# Substitutions in a nanobody against a Chloroflexales four helix bundle protein

Target, a four helix bundle protein from Chloroflexales: MTPFEQQLMERLEDYALRIIAVYNALPDYPASGHQVAQVLGKQLLRSGTSVGANYAEAIRSHSLADKAARQQICIKELEETAYWLRLLVKADLIAALRLESLLAETSELTAIFVASVCKLKNET

Starting nanobody, numbered sequentially along its chain: QVQLVESGGGLVQAGGSLRLSCAASGFTISNSFFWWYRQAPGKEREWVAAIFVGSGSTWYADSVKGRFTISRDNAKNTVYLQMNSLKPEDTAVYYCNVVILGPSYTGSEYWGQGTQVTVSA

The predicted pose of the binder on its target:
């Protein structure tokens, strides 16, 4: 594991914890909108925590093509996570201000993986 | 034509400082991810620092953290590496590298030709 891979893995673990914190902040009490929050929250939790899991598998791969494919999945999961975060805000299930930094991080992580995939494809 | 031209390398004594420049042409650096790498003789190329020009977010390898600073000047279309408290183990050819971000999660990668940094004991 390179120093860059180690730092990115740690950053993705922190990202996953922030996603978990959003999930835990969603309404879970019987009231209007609570069942929707739980359904959307589970989708967010799966996609947001899958980023680090797929990257961990990419690090262990011996194939540049598989490393690139796994990191393409990371991009897809980040794109999906951004969609769920925005939908939770639009549905008034969490305040936009509370997610501002997490949405910025989601966008920045996406850019990092785009660059990483580009570099892997150029190594072949 | 996209080009990256590094400058500012040279010979310096341990404890000294140098500032490397990476002048970009053929594109505007605002939506790009810049990296500095270095390669010592007989060793593999290693990552040193990175900057996402849009946000200004920066990263450093542990071996240079606290001593090196990556920065950008959008008006000059240039990325810098300020290297302080230089050590003999920092001796290497330093390469500027960019990924230009495009639509639909695409990127295009370019490399500079490198600049030599030599740190004497």
């Amino acid at each position: 594991m390179t120093p860059f891979e180690q730092q990115l893995m740690e950053r993705l673990e922190d990202y996953a914890l922030r996603i978990i914190a959003v999930y835990n902040a969603l309404p879970d009490y019987p009231a209007s909108g609570h069942q929707v929050a739980q359904v959307l929250g589970k989708q967010l939790l799966r996609s947001g925590t899958s980023v680090g899991a797929n990257y961990a598998e990419a690090i262990r791969s011996h194939s540049l093509a598989d490393k690139a494919a796994r990191q393409q999945i990371c991009i897809k999961e980040l794109e999906e996570t951004a969609y769920w975060l925005r939908l939770l805000v639009k549905a008034d299930l969490i305040a936009a201000l509370r997610l501002e930094s997490l949405l910025a991080e989601t966008s920045e992580l996406t850019a990092i993986f785009v660059a990483s995939v580009c570099k892997l494809k150029n190594e072949t | 034509q996209v080009q990256l031209v590094e400058s500012g390398g040279g010979l310096v004594q341990a404890g000294g400082s140098l500032r490397l420049s990476c002048a970009a042409s053929g594109f505007t650096i605002s939506n790009s991810f810049f990296w500095w790498y270095r390669q010592a003789p007989g060793k593999e190329r290693e990552w040193v620092a990175a900057i996402f020009v849009g946000s200004g977010s920066t990263w450093y390898a542990d071996s240079v953290k606290g001593r090196f600073t990556i920065s950008r000047d959008n008006a000059k279309n240039t990325v810098y590496l300020q290297m302080n408290s230089l050590k003999p183990e920092d001796t290497a050819v330093y390469y500027c590298n960019v990924v230009i971000l495009g639509p639909s999660y695409t990127g295009s990668e370019y490399w500079g030709q490198g600049t030599q940094v030599t740190v004497s004991a």

Nothing was measured in a lab; all structures and effects were computed predictions.

Step 1. W35Y+W59Q. Binder W35 (CDR1) had packed against target F4 and K119, and W59 (CDR2) against target R11 and I112. The predicted binding outlook was neutral, and the starting design remained the reference. Y35 kept both partners, Q59 only grazed the target, and binder Y37 reached target K119, possibly offsetting the lost packing.

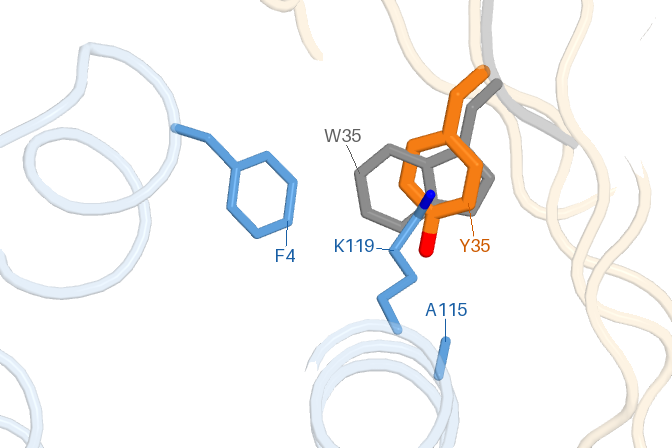
W35Y near target F4, A115 and K119, with the old side chain gray, the new one orange and target residues blue. The close-ups each come from a single predicted structure, whose polar contacts are dashed; the text follows the consensus of the predictions, so the two can differ.

Step 2. F52Y+N97I. Binder F52 (CDR2) had rested on target E108 and A111, while N97 (CDR3) hydrogen-bonded to target K119. The pair was predicted to be a large setback. No reliable pose emerged. Isoleucine cannot accept a side-chain hydrogen bond from lysine, which may have mattered.

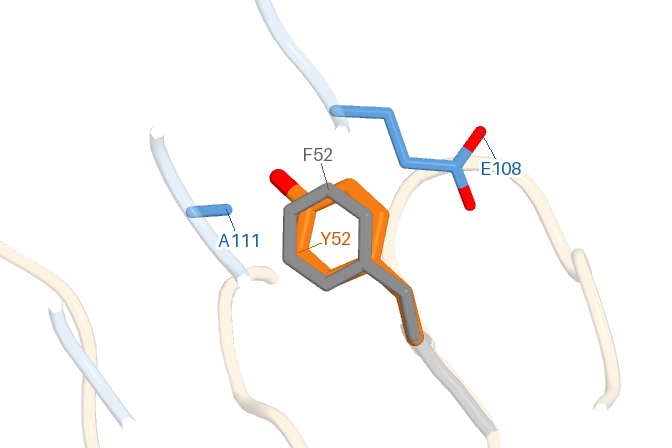
F52Y overlaid on the reference pose, near target E108 and A111.

Step 3. S32N+V53A+V99T+E109N. Binder S32 and V53 had no stable contacts. In CDR3, V99 had packed against target A115, C118 and K119, while E109 formed a salt bridge to target K119 and a hydrogen bond to N122. Predicted affinity fell sharply. T99 kept only target A115, and N109 only met C118. Losing the charge pair and nonpolar packing probably outweighed new contacts from binder W59.

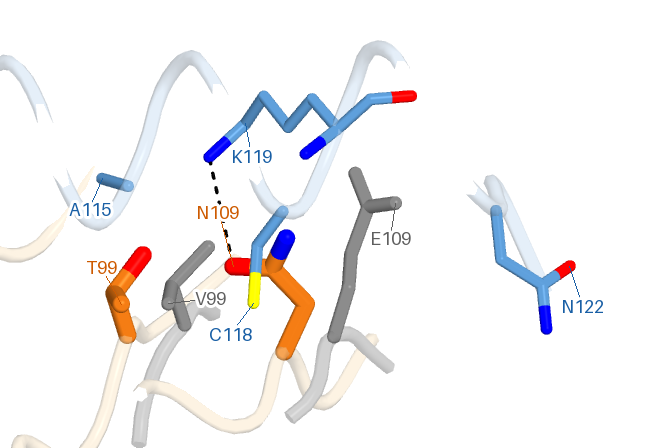
E109N and V99T near target A115, C118, K119 and N122.

Step 4. F33I+F52Y. Binder F33 (CDR1) had covered target A111 and I112, and F52 target E108 and A111. The predicted outlook was positive, and this variant became the reference. Both positions kept their partners, while binder W35 traded target F4 for A115. The smaller isoleucine may have fitted the nonpolar helix face better, though neither substitution was isolated. Tolerance of Y52 here pointed to N97I as the likelier problem in step 2.

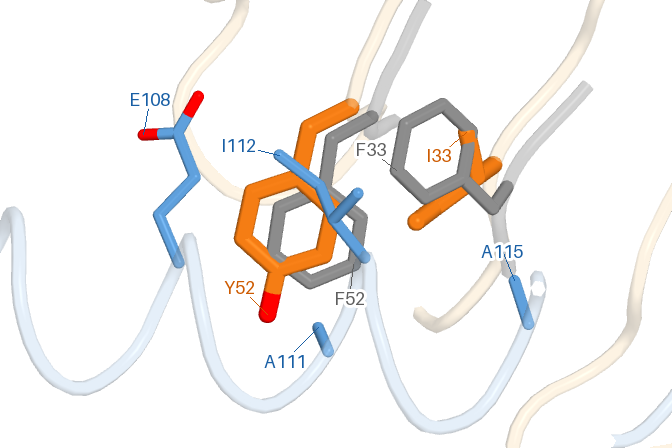
F33I and F52Y near target E108, A111, I112 and A115.

Step 5. Y52W+S57V. Binder Y52 had packed against target E108 and A111, and S57 (CDR2) had hydrogen-bonded to that glutamate. The pair was a predicted setback. W52 additionally reached target S107, but V57 only brushed E108. The larger ring apparently did not make up for the lost hydroxyl.

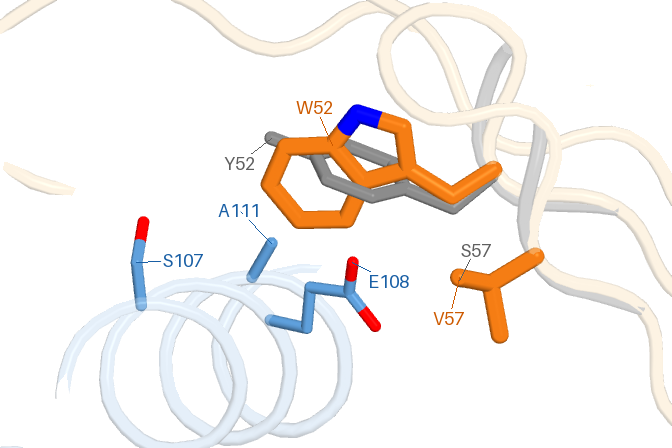
Y52W and S57V near target S107, E108 and A111.

Step 6. I33L+S57T+L101F+Y105R. Binder I33 had touched target A111 and I112, S57 target E108, and L101 (CDR3) target V114. Binder Y105 (CDR3) had packed against target I75, E79, T110 and V114, hydrogen-bonding to E79. Modelled affinity dropped steeply. T57 kept its hydrogen bond and R105 formed a salt bridge to target E79. F101 spread onto target A111 and A115, while L33 lost A111 and binder V99 lost C118. The bulky ring may have displaced its neighbours.

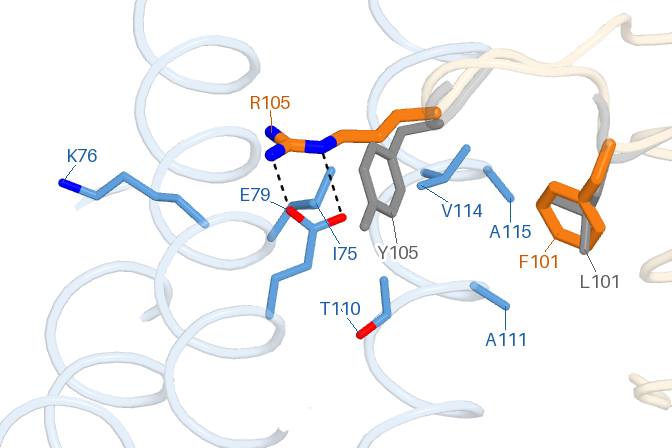
Y105R and L101F near target I75, E79, T110, A111, V114 and A115.

Step 7. S57N+L101M+T106L+E109S. Binder S57 had bonded to target E108, L101 had packed against target V114, T106 (CDR3) had grazed it, and E109 had engaged target K119 and N122. The predicted outlook was strongly negative. The complex could not be placed with confidence. Losing the salt bridge to K119 was one plausible cause.

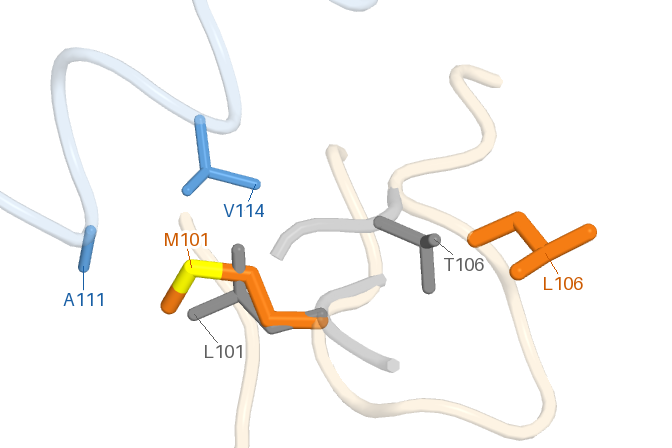
L101M and T106L overlaid on the reference pose, near target A111 and V114.

Step 8. I33R+S57N. Binder I33 had lain on target A111 and I112, and S57 had bonded to target E108. This was a large predicted setback, leaving no dependable pose. A long, charged arginine probably suited that nonpolar patch poorly, although N57 may also have contributed.

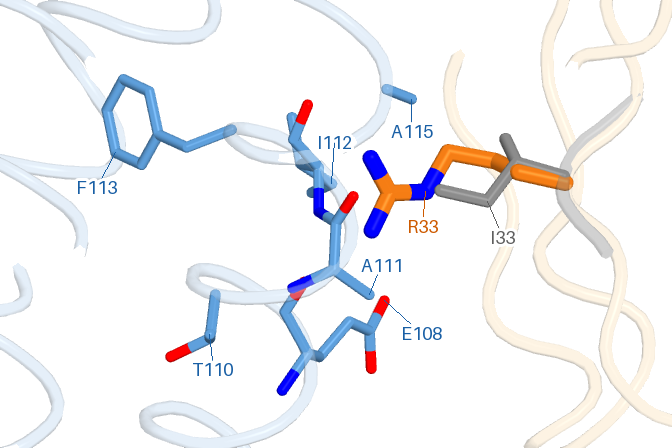
I33R overlaid on the reference pose, near target E108, A111, I112 and A115.

Step 9. W59Q+V99M+T106L+E109R. Binder W59 had contacted target R11 and I112, V99 target A115, C118 and K119, T106 marginally target V114, and E109 target K119 and N122. Expected affinity moved far downward, and the pose was uncertain. R109 would put a positive charge beside target K119, and M99 might crowd the helix.

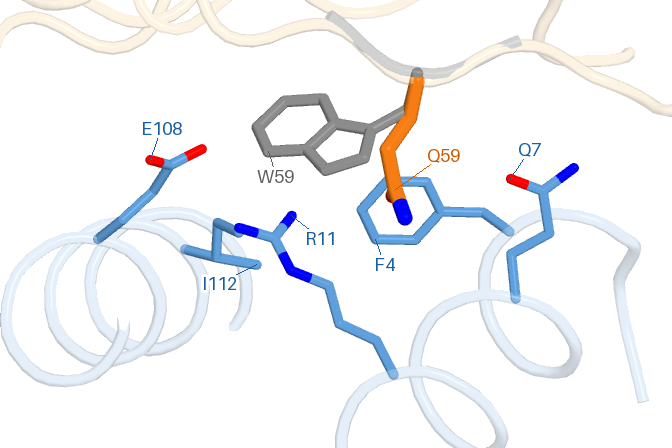
W59Q overlaid on the reference pose, near target R11 and I112.

Step 10. W59Q+N97T+Y105E+S108W. Binder W59 had packed against target R11 and I112, N97 had bonded to target K119, Y105 had bonded to target E79, and S108 (CDR3) had skimmed target C118. The computed outlook was very poor. No convincing pose formed. E105 may have repelled target E79, and the shorter T97 may have missed the lysine.

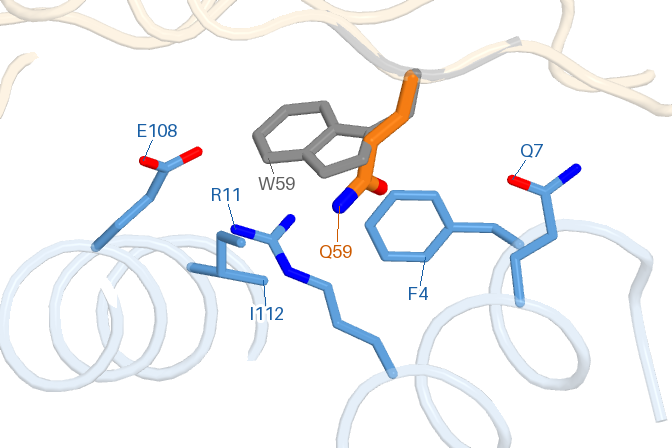
W59Q overlaid on the reference pose, near target F4, Q7, R11 and I112.

Step 11. S55D+Y105L. Binder S55 (CDR2) had hydrogen-bonded to target E108, and Y105 had spanned target I75, E79, T110 and V114. The pair was predicted to be a setback. D55 placed a negative charge near target E108, while L105 retained packing on E79 and V114 but no hydrogen bond. Both glutamates lost a donor, which probably explained the decline.

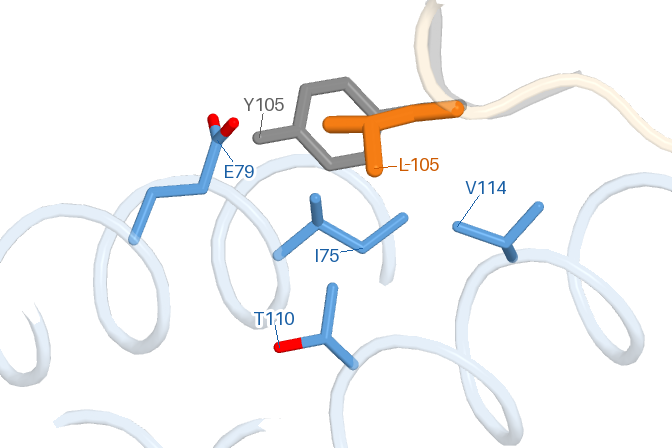
Y105L near target I75, E79, T110 and V114.

Step 12. W35Q+V99M. Binder W35 and V99 had both packed against target A115 and K119, with V99 also touching C118. Predicted affinity fell a long way, and no pose was trustworthy. Exchanging a broad ring and a compact valine for flexible side chains may have undone the fit around target A115.

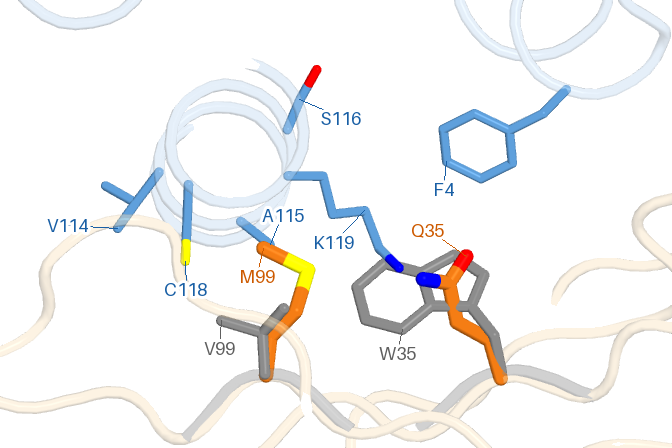
V99M and W35Q overlaid on the reference pose, near target A115, C118 and K119.

Step 13. Y52H+S55N+V99N+E109H. Binder Y52 and S55 had engaged target E108, while V99 and E109 converged on target K119. The modelled outlook was strongly negative. The binding position was unresolved. N99 made a nonpolar contact site polar and H109 removed the lysine's acidic partner, either of which could have contributed.

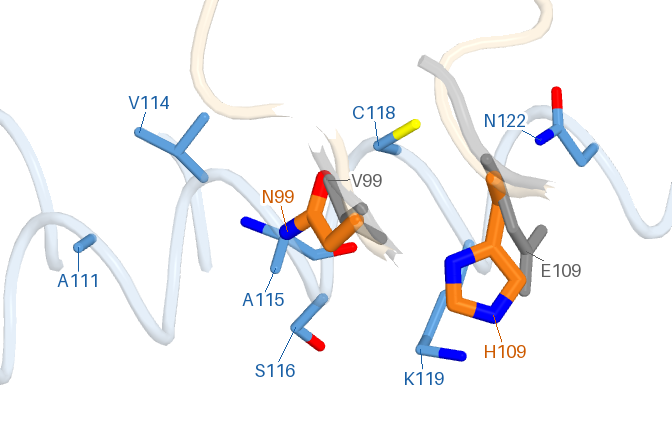
V99N and E109H overlaid on the reference pose, near target A115, C118, K119 and N122.

Step 14. S55Y+S57N+Y105D+E109Q. Binder S55 and S57 had bonded to target E108, Y105 to target E79, and E109 to target K119 and N122. The set was a major predicted setback. The pose shifted, Y55 only grazed target S107, and the other three held no stable contact. Disrupting several polar anchors together was the likely cause.

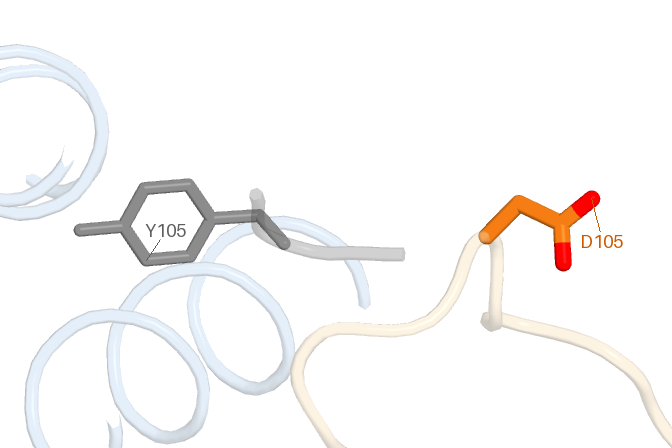
Y105D, with the old binder overlaid on the new pose.

Step 15. W59M+N97Q+Y105H+T106W. Binder W59 had touched target R11 and I112, N97 target K119, Y105 the patch around target E79, and T106 marginally target V114. Computed affinity declined sharply. Q97 kept its hydrogen bond and M59 moved to target F4, Q7 and L8, but H105 disengaged and binder Y60 lost its backbone bond to target Q7. W106 took over target V114 and C118 from binder L101 and V99, suggesting that its bulk disturbed CDR3.

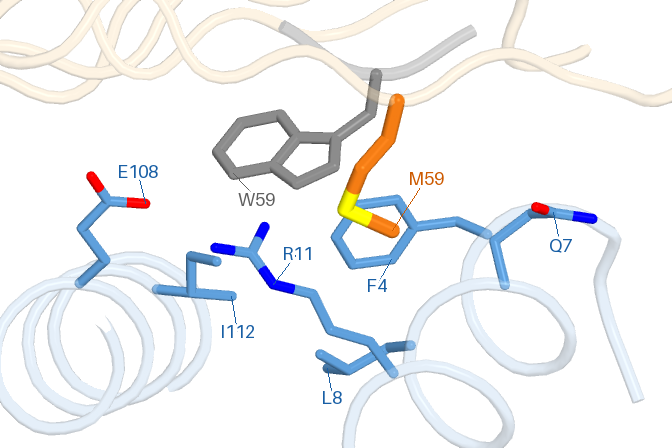
W59M near target F4, Q7, L8, R11 and I112.

Step 16. I33L+W35I+Y52H+S55D. Binder I33 had packed against target A111 and I112, W35 against target A115 and K119, and Y52 and S55 had engaged target E108. The predicted outlook was heavily negative. The binder adopted a different pose, with L33 on target V114, I35 on C118, H52 grazing E79 and D55 free. Reduced aromatic packing and an acid facing E108 may have disfavored the original placement.

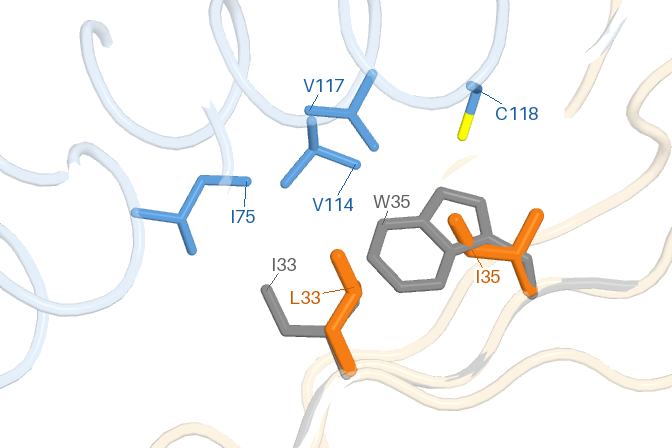
I33L and W35I near target V114 and C118, with the old binder overlaid on the new pose.

Step 17. G54P+G102Y+S104D+Y105R. Binder G54 (CDR2), G102 and S104 (CDR3) had no stable contacts, while Y105 had packed against target I75, E79, T110 and V114 and hydrogen-bonded to E79. The set was a predicted improvement and became the reference. R105 formed a salt bridge to target E79 and kept T110 and V114; the other three still made no lasting contact. The charge pair may have helped, as might stiffer loops after replacing two glycines. R105 had also appeared in step 6, so it did not guarantee a gain.

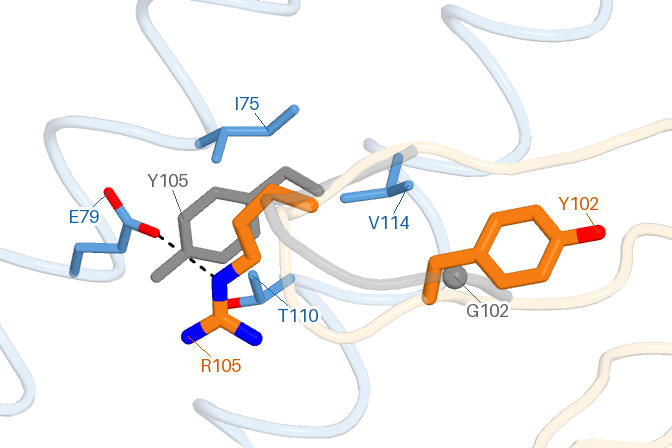
Y105R and G102Y, shown with target I75, E79, T110 and V114.

The best design overall carried F33I+F52Y+G54P+G102Y+S104D+Y105R, from steps 4 and 17. It had a confidently modelled interface and was predicted to bind far better than the start.

Final sequence: QVQLVESGGGLVQAGGSLRLSCAASGFTISNSIFWWYRQAPGKEREWVAAIYVPSGSTWYADSVKGRFTISRDNAKNTVYLQMNSLKPEDTAVYYCNVVILYPDRTGSEYWGQGTQVTVSA

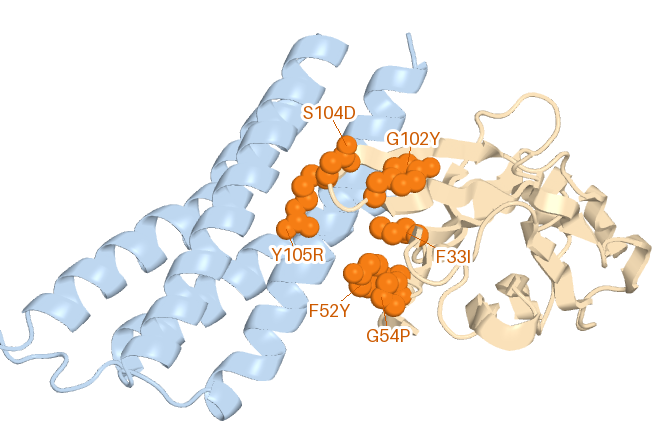
The final complex, with the target pale blue, the binder pale orange and side chains differing from the start as orange spheres.

The predictions favored nonpolar packing along the target helix bearing A111, I112, V114, A115 and C118. The binder supplied it through compact I33, V99 and L101 and aromatic W35, Y52 and W59, the last of which appeared replaceable in step 1. Framework W47 covered target P3, F4 and Q7, and the backbone of binder Y60 bonded to that glutamine.

Around this patch, the predictions favored complementary polar partners: small hydroxyl donors at binder 55 and 57 for target E108, arginine or tyrosine at binder 105 for target E79, and binder N97 and E109 for target K119, with E109 also reaching N122. They disfavored variants that placed acids at binder 55 or 105, removed the acid at 109, put polar residues at 33 or 99, or added bulk at 99, 101 or 106. Because substitutions always came in groups, these single-position preferences remained inferences.